The starting design was a 119-residue nanobody (VHH) directed at an esterase from Actinoplanes toevensis, whose sequence here may represent a single domain. All structures and binding effects described are computational predictions, not measurements.

Target sequence: MVGWSDAGLDDLAFAARHPGAVDRVALVSTPIPDGDPAFDLSEMTAKALLLFGAKEPRTGSRHGTWWQRHLPNARLEMNPAGDHDLLTPMWTRVLSHLAPRCKR

Starting nanobody sequence: QVQLVESGGGLVQPGGSLRLSCAASGFTFSNFDMYWVRQAPGKGPEWLSHMNPSGSSAKYTDSVKGRFTISRDNAKNTLYLQMNSLKPDDTAVYYCVALRPGYLIYGYWGQGTQVTVSS

Here is the predicted structure of the unmutated complex.
Amino acid sequence: MVGWSDAGLDDLAFAARHPGAVDRVALVSTPIPDGDPAFDLSEMTAKALLLFGAKEPRTGSRHGTWWQRHLPNARLEMNPAGDHDLLTPMWTRVLSHLAPRCKR
Amino acid sequence: QVQLVESGGGLVQPGGSLRLSCAASGFTFSNFDMYWVRQAPGKGPEWLSHMNPSGSSAKYTDSVKGRFTISRDNAKNTLYLQMNSLKPDDTAVYYCVALRPGYLIYGYWGQGTQVTVSS
């Protein structure tokens, strides 16, 4: 089963409650939450990069599309060759997204 | 309140050495991936080095491999960058970056410390 730990749900809540501290996030092959979050996902206004692999058997395009529809400020990037280890090949893309824009 | 505060920058001659420190507070330092990033004038940011949360794995970009060494002390909530054989091309603002690994990746950047390598 692919699901969220309590610590993971706490991280999600933190991002929604502190947009000044967490203004950019990345979701890499991130599953749809199983339970009710303690908050409305529309409150998570951080600029979100969603990286999902077309070959990922558990958290593929359906999960990526779900996040894009439920997050107010998200960009979905589907990698047609991406599988279970999408983060390793896409690490530079993730790090570049998380950098503050004013320092680019 | 989260803070990442870099220190140890300055003016140094080519071939010299500097040791940068990054003091972390307001989050659980030992749970974060740590990075050094630099930005030279008129250029985009360059990712230099990475260290995993436990400190057991370090990686470097080719331009600094063999000259720079990343380390961390989780008991002191501090990240380090030892910079040897410095070159004028190493002149930049150096930033400490902390990224939370997991299903939701987010992080913190310091304000930076200036390193200037000039004769």
């Amino acid at each position: 089963m692919v699901g969220w730990s309590d610590a993971g749900l706490d991280d999600l809540a933190f991002a929604a409650r502190h947009p000044g501290a967490v203004d950019r996030v990345a979701l890499v092959s991130t599953p749809i939450p199983d339970g009710d979050p303690a908050f409305d996902l529309s409150e998570m206004t951080a600029k979100a990069l969603l990286l999902f692999g077309a070959k990922e058997p558990r958290t593929g395009s359906r999960h990526g599309t779900w996040w894009q529809r439920h997050l107010p400020n998200a960009r979905l990037e589907m990698n047609p060759a991406g599988d279970h280890d999408l983060l390793t090949p896409m690490w530079t893309r993730v790090l570049s997204h998380l950098a503050p824009r004013c320092k680019r | 309140q989260v803070q990442l505060v870099e220190s140890g920058g300055g003016l140094v001659q080519p071939g010299g050495s500097l040791r940068l420190s990054c003091a972390a507070s307001g989050f659980t330092f030992s749970n974060f991936d740590m990075y050094w990033v630099r930005q030279a004038p008129g250029k985009g940011p360059e990712w230099l080095s990475h260290m995993n949360p436990s400190g057991s794995s370090a990686k470097y970009t080719d331009s600094v491999k063999g000259r720079f060494t990343i380390s961390r002390d989780n008991a002191k909530n501090t990240l380090y960058l030892q910079m040897n054989s410095l070159k004028p091309d190493d002149t930049a603002v150096y930033y400490c970056v902390a990224l939370r690994p997991g299903y939701l990746i987010y992080g913190y950047w310091g304000q930076g410390t200036q390193v200037t390598v000039s004769s």

Residues are numbered sequentially along each chain, without an antibody numbering scheme. The nanobody sat on the target mainly through its third complementarity-determining region (CDR3). In this loop, Y103 rested against target W4, T30 and P31 and made a backbone hydrogen bond to T30. Binder L104 lay among target D11, L12, V25 and L27, while I105 paired its backbone with target strand residue A26 and also touched L87. Binder Y106 met target D11, F14 and V22, and R100 formed a salt bridge with D11.

Binder Y35, in CDR1, and L99 both contacted target W91, with L99 also reaching L98. Framework residues Q39, Y95 and W109 engaged the target's C-terminal stretch, from L98 to K103. In each trial, the parent sequence was the best design up to that point.

## Trial 1

Relative to the parent sequence, Y35A/Y108D was predicted to bind far worse. No reliable binding pose emerged. Binder Y35 had rested on target W91, and Y108, in CDR3, had grazed target F14 and A21. Removing one ring and replacing the other with a charge plausibly suited these nonpolar surfaces poorly, although the two effects could not be separated.

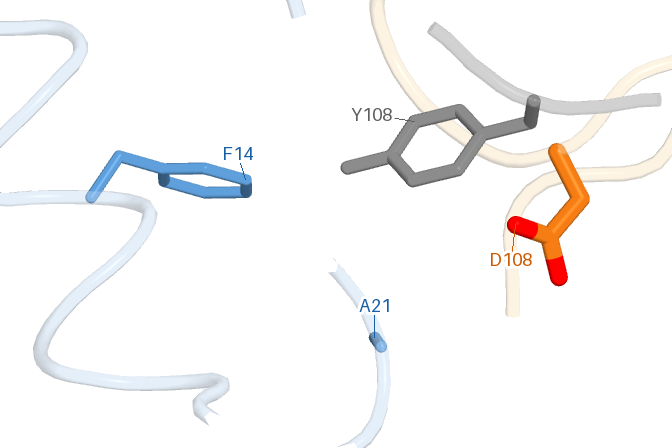
Binder Y108D beside target F14 and A21, with the old side chain in gray, the new one in orange and target residues in blue. Dashes in these pictures mark polar contacts in a single prediction; a bond that most other predictions lack is treated as absent in the text.

## Trial 2

With Y103I/L104V installed, the nanobody was predicted to be a greatly inferior binder. It could not be placed on the target with confidence. Isoleucine lacked the broad ring that Y103 had laid against target W4, T30 and P31, and the shorter valine may have fallen short of target L12, V25 and L27. Keeping both positions hydrophobic was evidently insufficient.

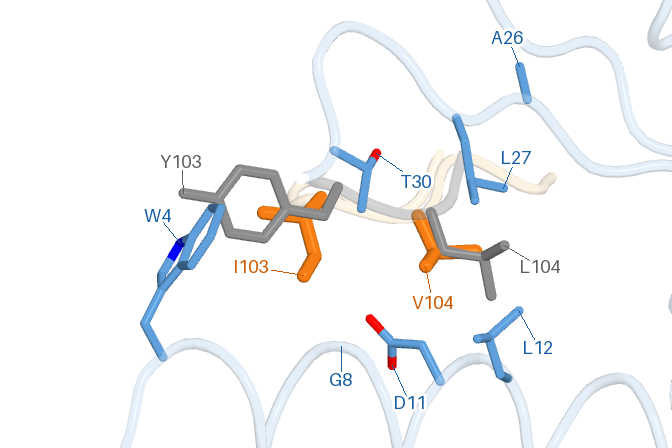
Binder Y103I/L104V with target W4, L12, L27 and T30.

## Trial 3

Adopting Y35Q/Y108R led to a large predicted loss of binding. The bound arrangement was again uncertain. The same two binder tyrosines as in trial 1 were lost, this time to long, polar side chains. Neither charge at position 108 had worked in its pairing, but both variants had also removed the ring next to target W91.

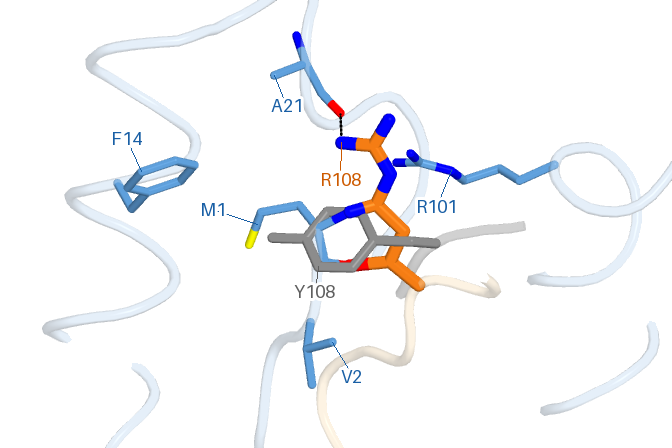
Binder Y108R with target V2, F14 and A21.

## Trial 4

Y103L/Y106K was introduced, and predicted affinity fell sharply. No dependable complex was obtained. Lysine might have been expected to complement target D11, but the tyrosine it replaced had also covered target F14 and V22. The loss of that nonpolar cover, of the ring at binder position 103, or of both probably outweighed any electrostatic benefit.

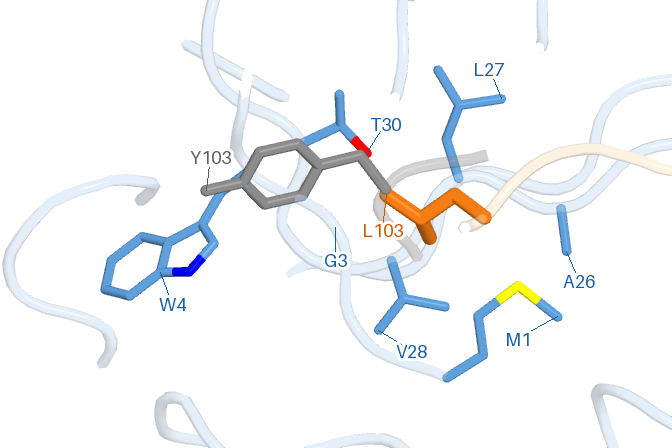
Binder Y103L with target G3, W4 and T30.

## Trial 5

Swapping in G107A/Y108W gave a stronger predicted binder. Whereas Y108 had only brushed target F14 and A21, the tryptophan settled against F14 and hydrogen-bonded to the A21 backbone. Binder position 107 made no consistent contact as either residue, although alanine may have restrained the loop. The credit could not be divided, and both mutations entered the parent sequence.

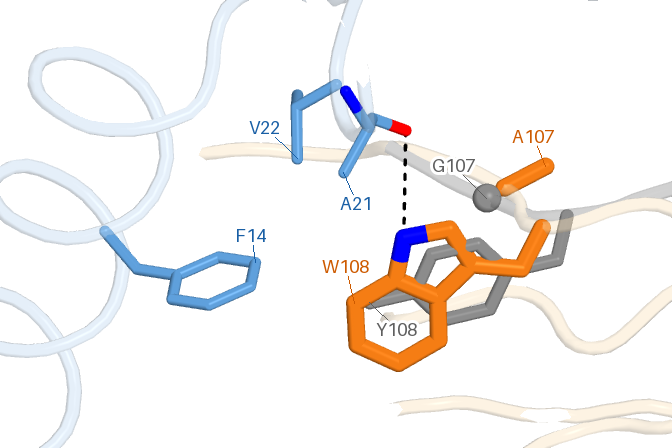
Binder G107A/Y108W with target F14, A21 and V22.

## Trial 6

Compared with the updated parent sequence, Y103F/L104T was computed to be far worse. The variant had no convincing pose. Phenylalanine preserved the ring at binder position 103 and removed only its hydroxyl, whereas threonine put a short, polar side chain near target L12, V25 and L27. The latter was chemically the more disruptive change, but a role for the hydroxyl could not be excluded.

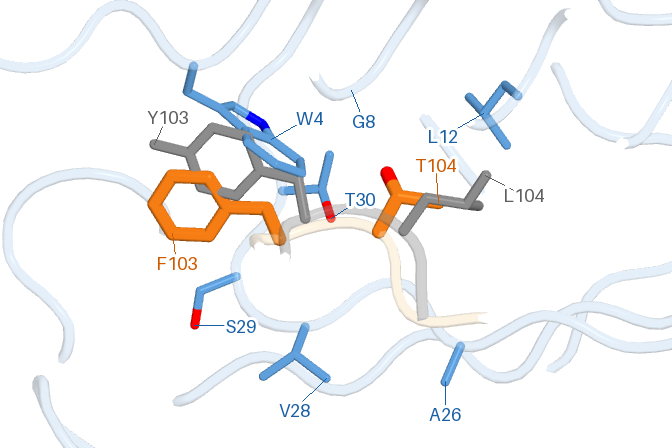
Binder Y103F/L104T with target W4, G8, L12 and T30.

## Trial 7

With Y103N/Y106R in place, the modelled nanobody proved a much poorer binder. Its position on the target was unresolved. The parent's tyrosines had covered target W4, T30 and P31 on one side and D11 and V22 on the other. As in trial 4, a positive charge near D11 apparently could not compensate for losing both rings.

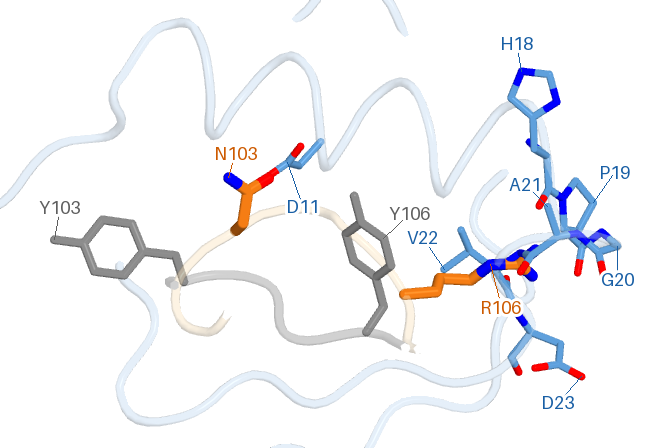
Binder Y103N/Y106R, laid onto the earlier design's pose, with target D11, A21 and V22.

## Trial 8

Taking on P101I/W108Y improved predicted binding. In CDR3, P101 had made no lasting contact, whereas isoleucine reached target W91. The restored Y108 leaned on target A21, giving up the tryptophan's hydrogen bond and its F14 contact. The added hydrophobic packing, perhaps with a less constrained backbone, was a plausible source of the gain, although it was not isolated. The parent sequence now differed from the start by P101I/G107A.

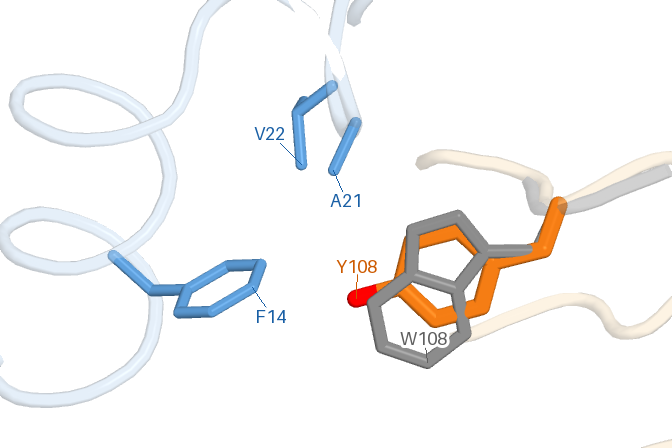
Binder W108Y with target F14, A21 and V22.

## Trial 9

S56N/Y106L was tested, and computed affinity worsened greatly. Binder position 56, in CDR2, had no stable target contact before or after. Y106 had hydrogen-bonded to target D11 and lain against D11 and V22; leucine kept the D11 packing, lost the bond and exchanged V22 for V25. Binder Y108 also shifted from target A21 to F14. These changes suggested that an aliphatic side chain filled the site differently from a flat ring.

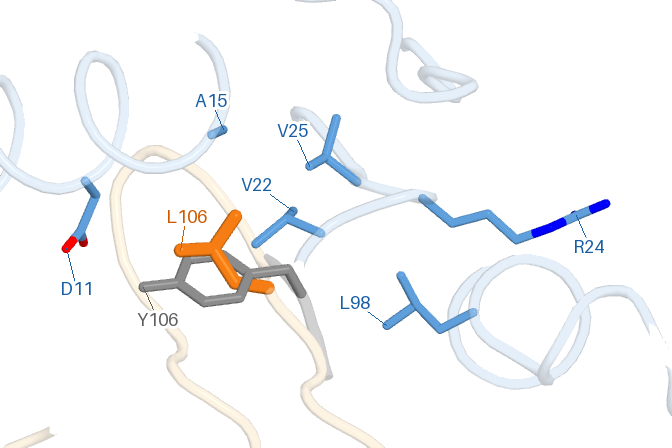
Binder Y106L with target D11, V22 and V25.

## Trial 10

Substituting Y106S/A107E left the nanobody a far weaker predicted binder. No trustworthy pose was found. Serine was probably too small to span target D11 and V22. In this parent, binder A107 nestled against target L98, so glutamate would have brought a larger, charged group to a hydrophobic contact.

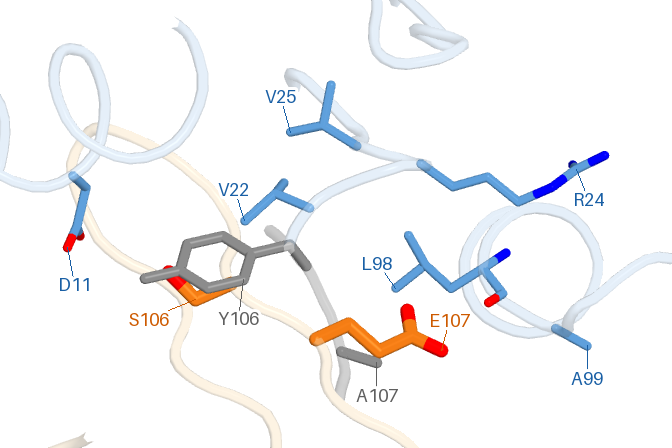
Binder Y106S/A107E, laid onto the earlier design's pose, with target D11, V22 and L98.

## Trial 11

Against the parent sequence, Y35F/I105V was predicted to be much worse. Valine retained the backbone pairing with target A26 but lost the isoleucine's contacts with L87 and V94. Binder F35 packed against target W91 and L95, where the tyrosine had only skimmed W91, and binder W47 and H50 also gained W91 contacts. Meanwhile, binder R100 and Y106 lost packing on target D11, and Y106 left V22. Gains around W91 thus appeared not to offset a looser fit of CDR3.

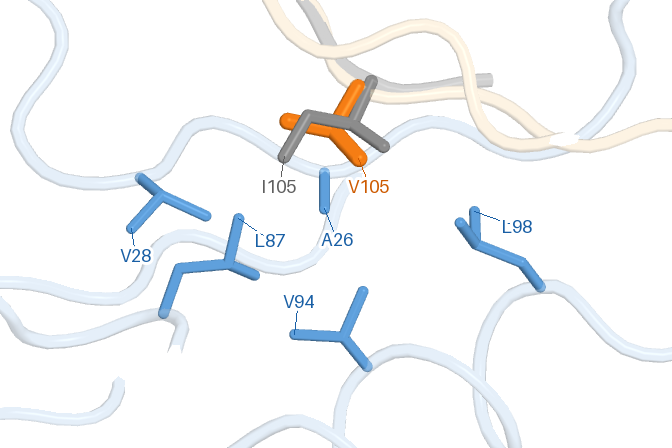
Binder I105V with target A26, L87 and V94.

## Trial 12

With L99S/L104I installed, the design was expected to be a far inferior binder. Serine gave up the contact that binder L99 had made with target W91. Isoleucine at 104 still met target L12, V25 and L27 but no longer D11. Lost hydrophobic cover on W91 and altered branching at 104 could each have contributed.

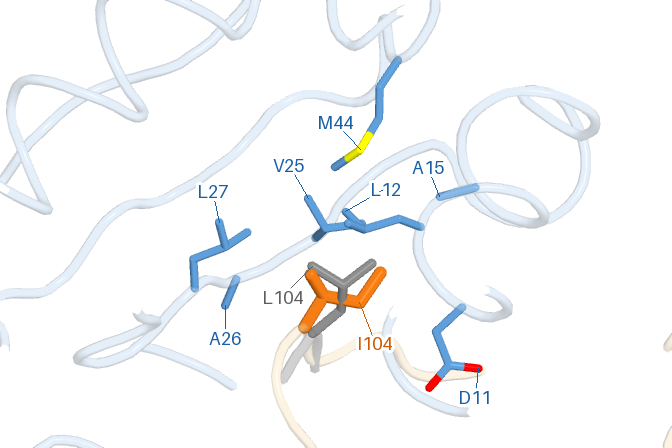
Binder L104I with target D11, L12, V25 and L27.

## Trial 13

Adopting L104V/Y106R caused a large loss of modelled binding. The complex could not be reliably defined. Both binder positions had shared target D11 while covering nearby hydrophobic residues, which a shortened side chain and a charged one probably did less well. Each mutation had accompanied an earlier predicted loss, in trials 2 and 7, now repeated with Y103 intact.

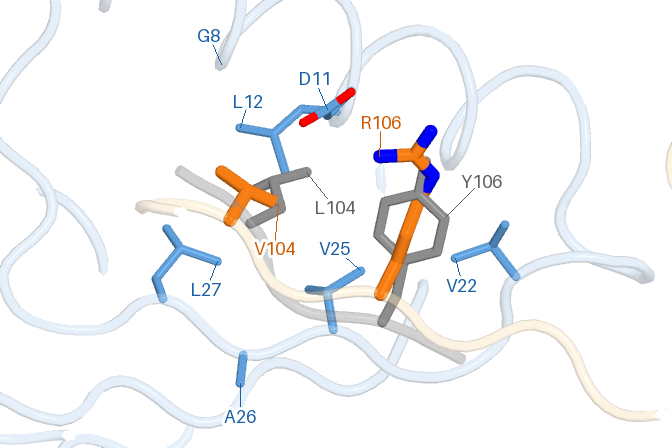
Binder L104V/Y106R with target D11, L12, V22 and L27.

## Trial 14

L99I/Y106F was introduced, and predicted affinity improved. Isoleucine maintained the contact with target W91, and phenylalanine stayed against target D11 and V22 while losing the hydrogen bond to D11. That bond was therefore dispensable in this pairing, which pointed to the missing ring as the likelier problem in trial 9. No new contact explained the gain. Both mutations were carried into the parent sequence.

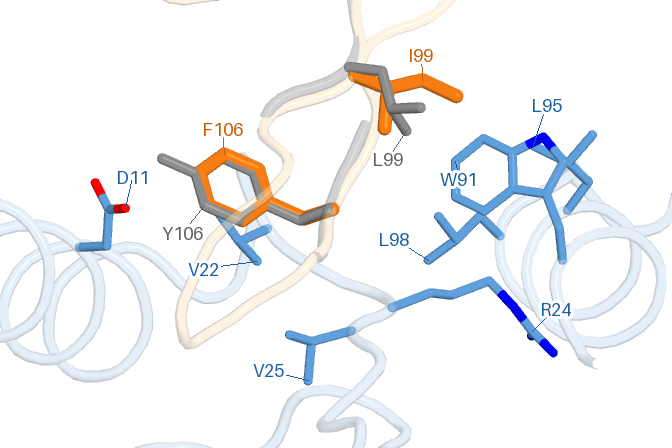
Binder L99I/Y106F with target D11, V22 and W91.

## Trial 15

Swapping in R100I/Y103H produced a much weaker predicted binder. Isoleucine abolished the salt bridge to target D11 and found no steady partner. Histidine kept contact with target W4 and made new hydrogen bonds to G8 and D11, but lost the tyrosine's bond to the G3 backbone and its packing on T30 and P31. Binder L104 also left target V25. The new polar contacts seemingly did not replace the charge pair and the larger ring.

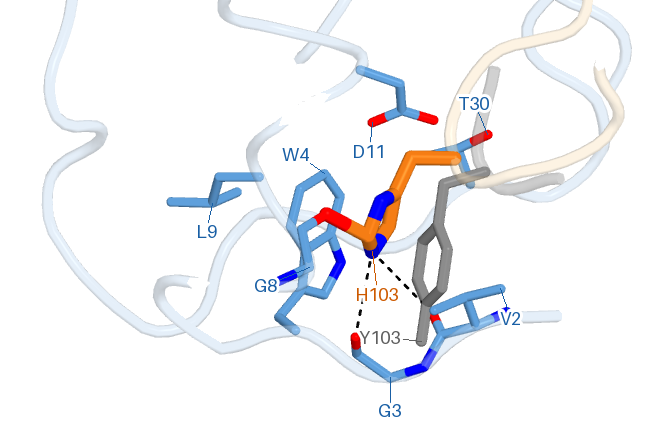
Binder Y103H with target G3, W4, G8, D11 and T30.

## Trial 16

Relative to the parent sequence, I105H/A107G was computed to bind far worse. Histidine preserved the backbone pairing and the contacts with target A26 and L87, and added V28, but placed a polar ring in hydrophobic surroundings. Glycine lost the alanine's contact with target L98 and may have loosened the loop. Binder Y35 gained contacts with target W91 and L95, while Y103 lost its bond to target G3 and L104 left target M44. As in trial 11, closer engagement of W91 accompanied disturbance in CDR3.

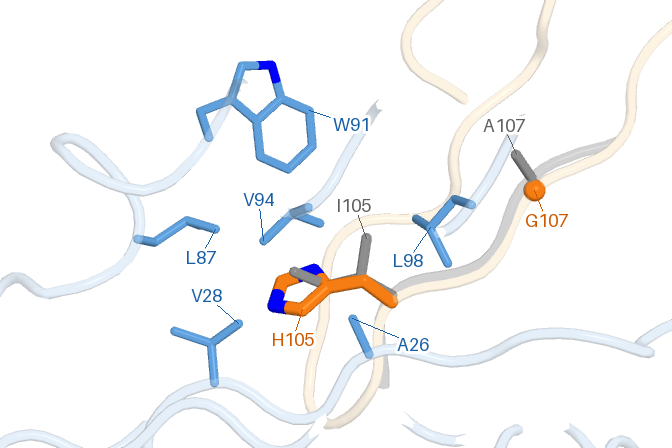
Binder I105H/A107G with target A26, V28, L87 and L98.

## Trial 17

With Y35H/R100Y installed, the nanobody was predicted to be an inferior binder. Histidine, like the tyrosine before it, made only glancing contact with target W91. Y100 replaced the salt bridge to target D11 with a hydrogen bond and still packed against it, while binder F106 lost its D11 contact. Keeping a polar partner for D11 may explain why the decline was smaller than in trial 15, although the accompanying mutations differed.

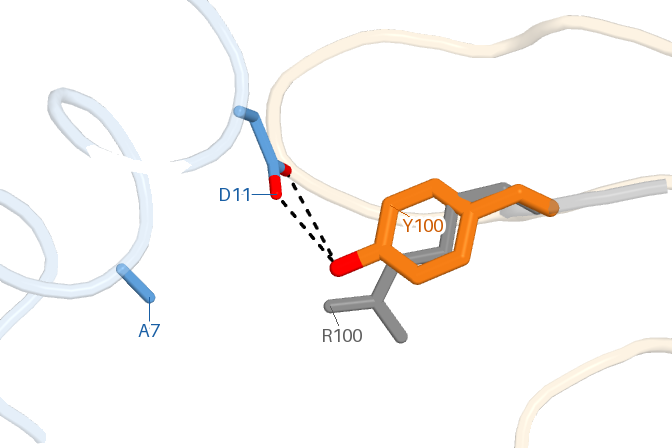
Binder R100Y with target A7 and D11.

## Final design and target preferences

The best design overall came from trial 14 and carried L99I/P101I/Y106F/G107A. It had a confidently modelled interface and was predicted to bind far better than the starting nanobody.

Final nanobody sequence: QVQLVESGGGLVQPGGSLRLSCAASGFTFSNFDMYWVRQAPGKGPEWLSHMNPSGSSAKYTDSVKGRFTISRDNAKNTLYLQMNSLKPDDTAVYYCVAIRIGYLIFAYWGQGTQVTVSS

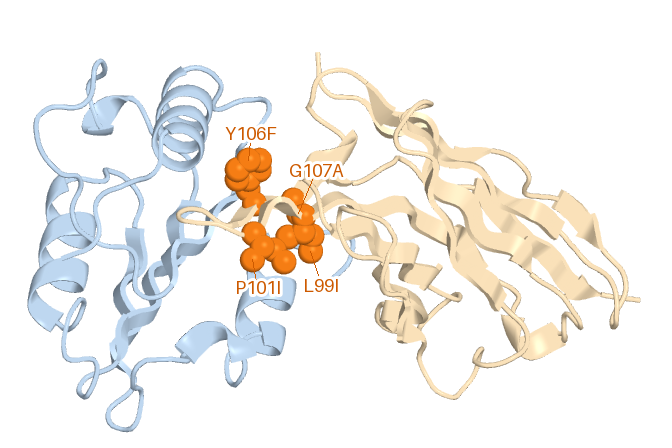
The final complex, with the target in pale blue, the binder in pale orange and side chains differing from the start as orange spheres.

Because every trial paired two mutations, preferences at single positions remained inferences. The predictions favored a largely hydrophobic CDR3 centered on binder positions 103 to 106. This core had tyrosine at 103 against target W4, T30 and P31, leucine at 104 among target L12, V25, L27 and M44, and isoleucine at 105, paired by its backbone to target A26 and touching L87. Position 106 suited an aromatic ring over target D11 and V22, with no need for a hydroxyl.

Around this core, the predictions favored arginine at binder position 100 opposite target D11, aliphatic side chains at 99 and 101 against target W91, alanine at 107 against target L98, and an aromatic residue at 108 near target A21. Framework W47, Y95 and W109 completed the interface along target L95 to K103. The changes to avoid, on these predictions, were replacing Y103, shortening or reshaping the side chains at binder 104 and 105, removing the ring at 106, adding charge at 106 to 108, and giving up the salt bridge to target D11.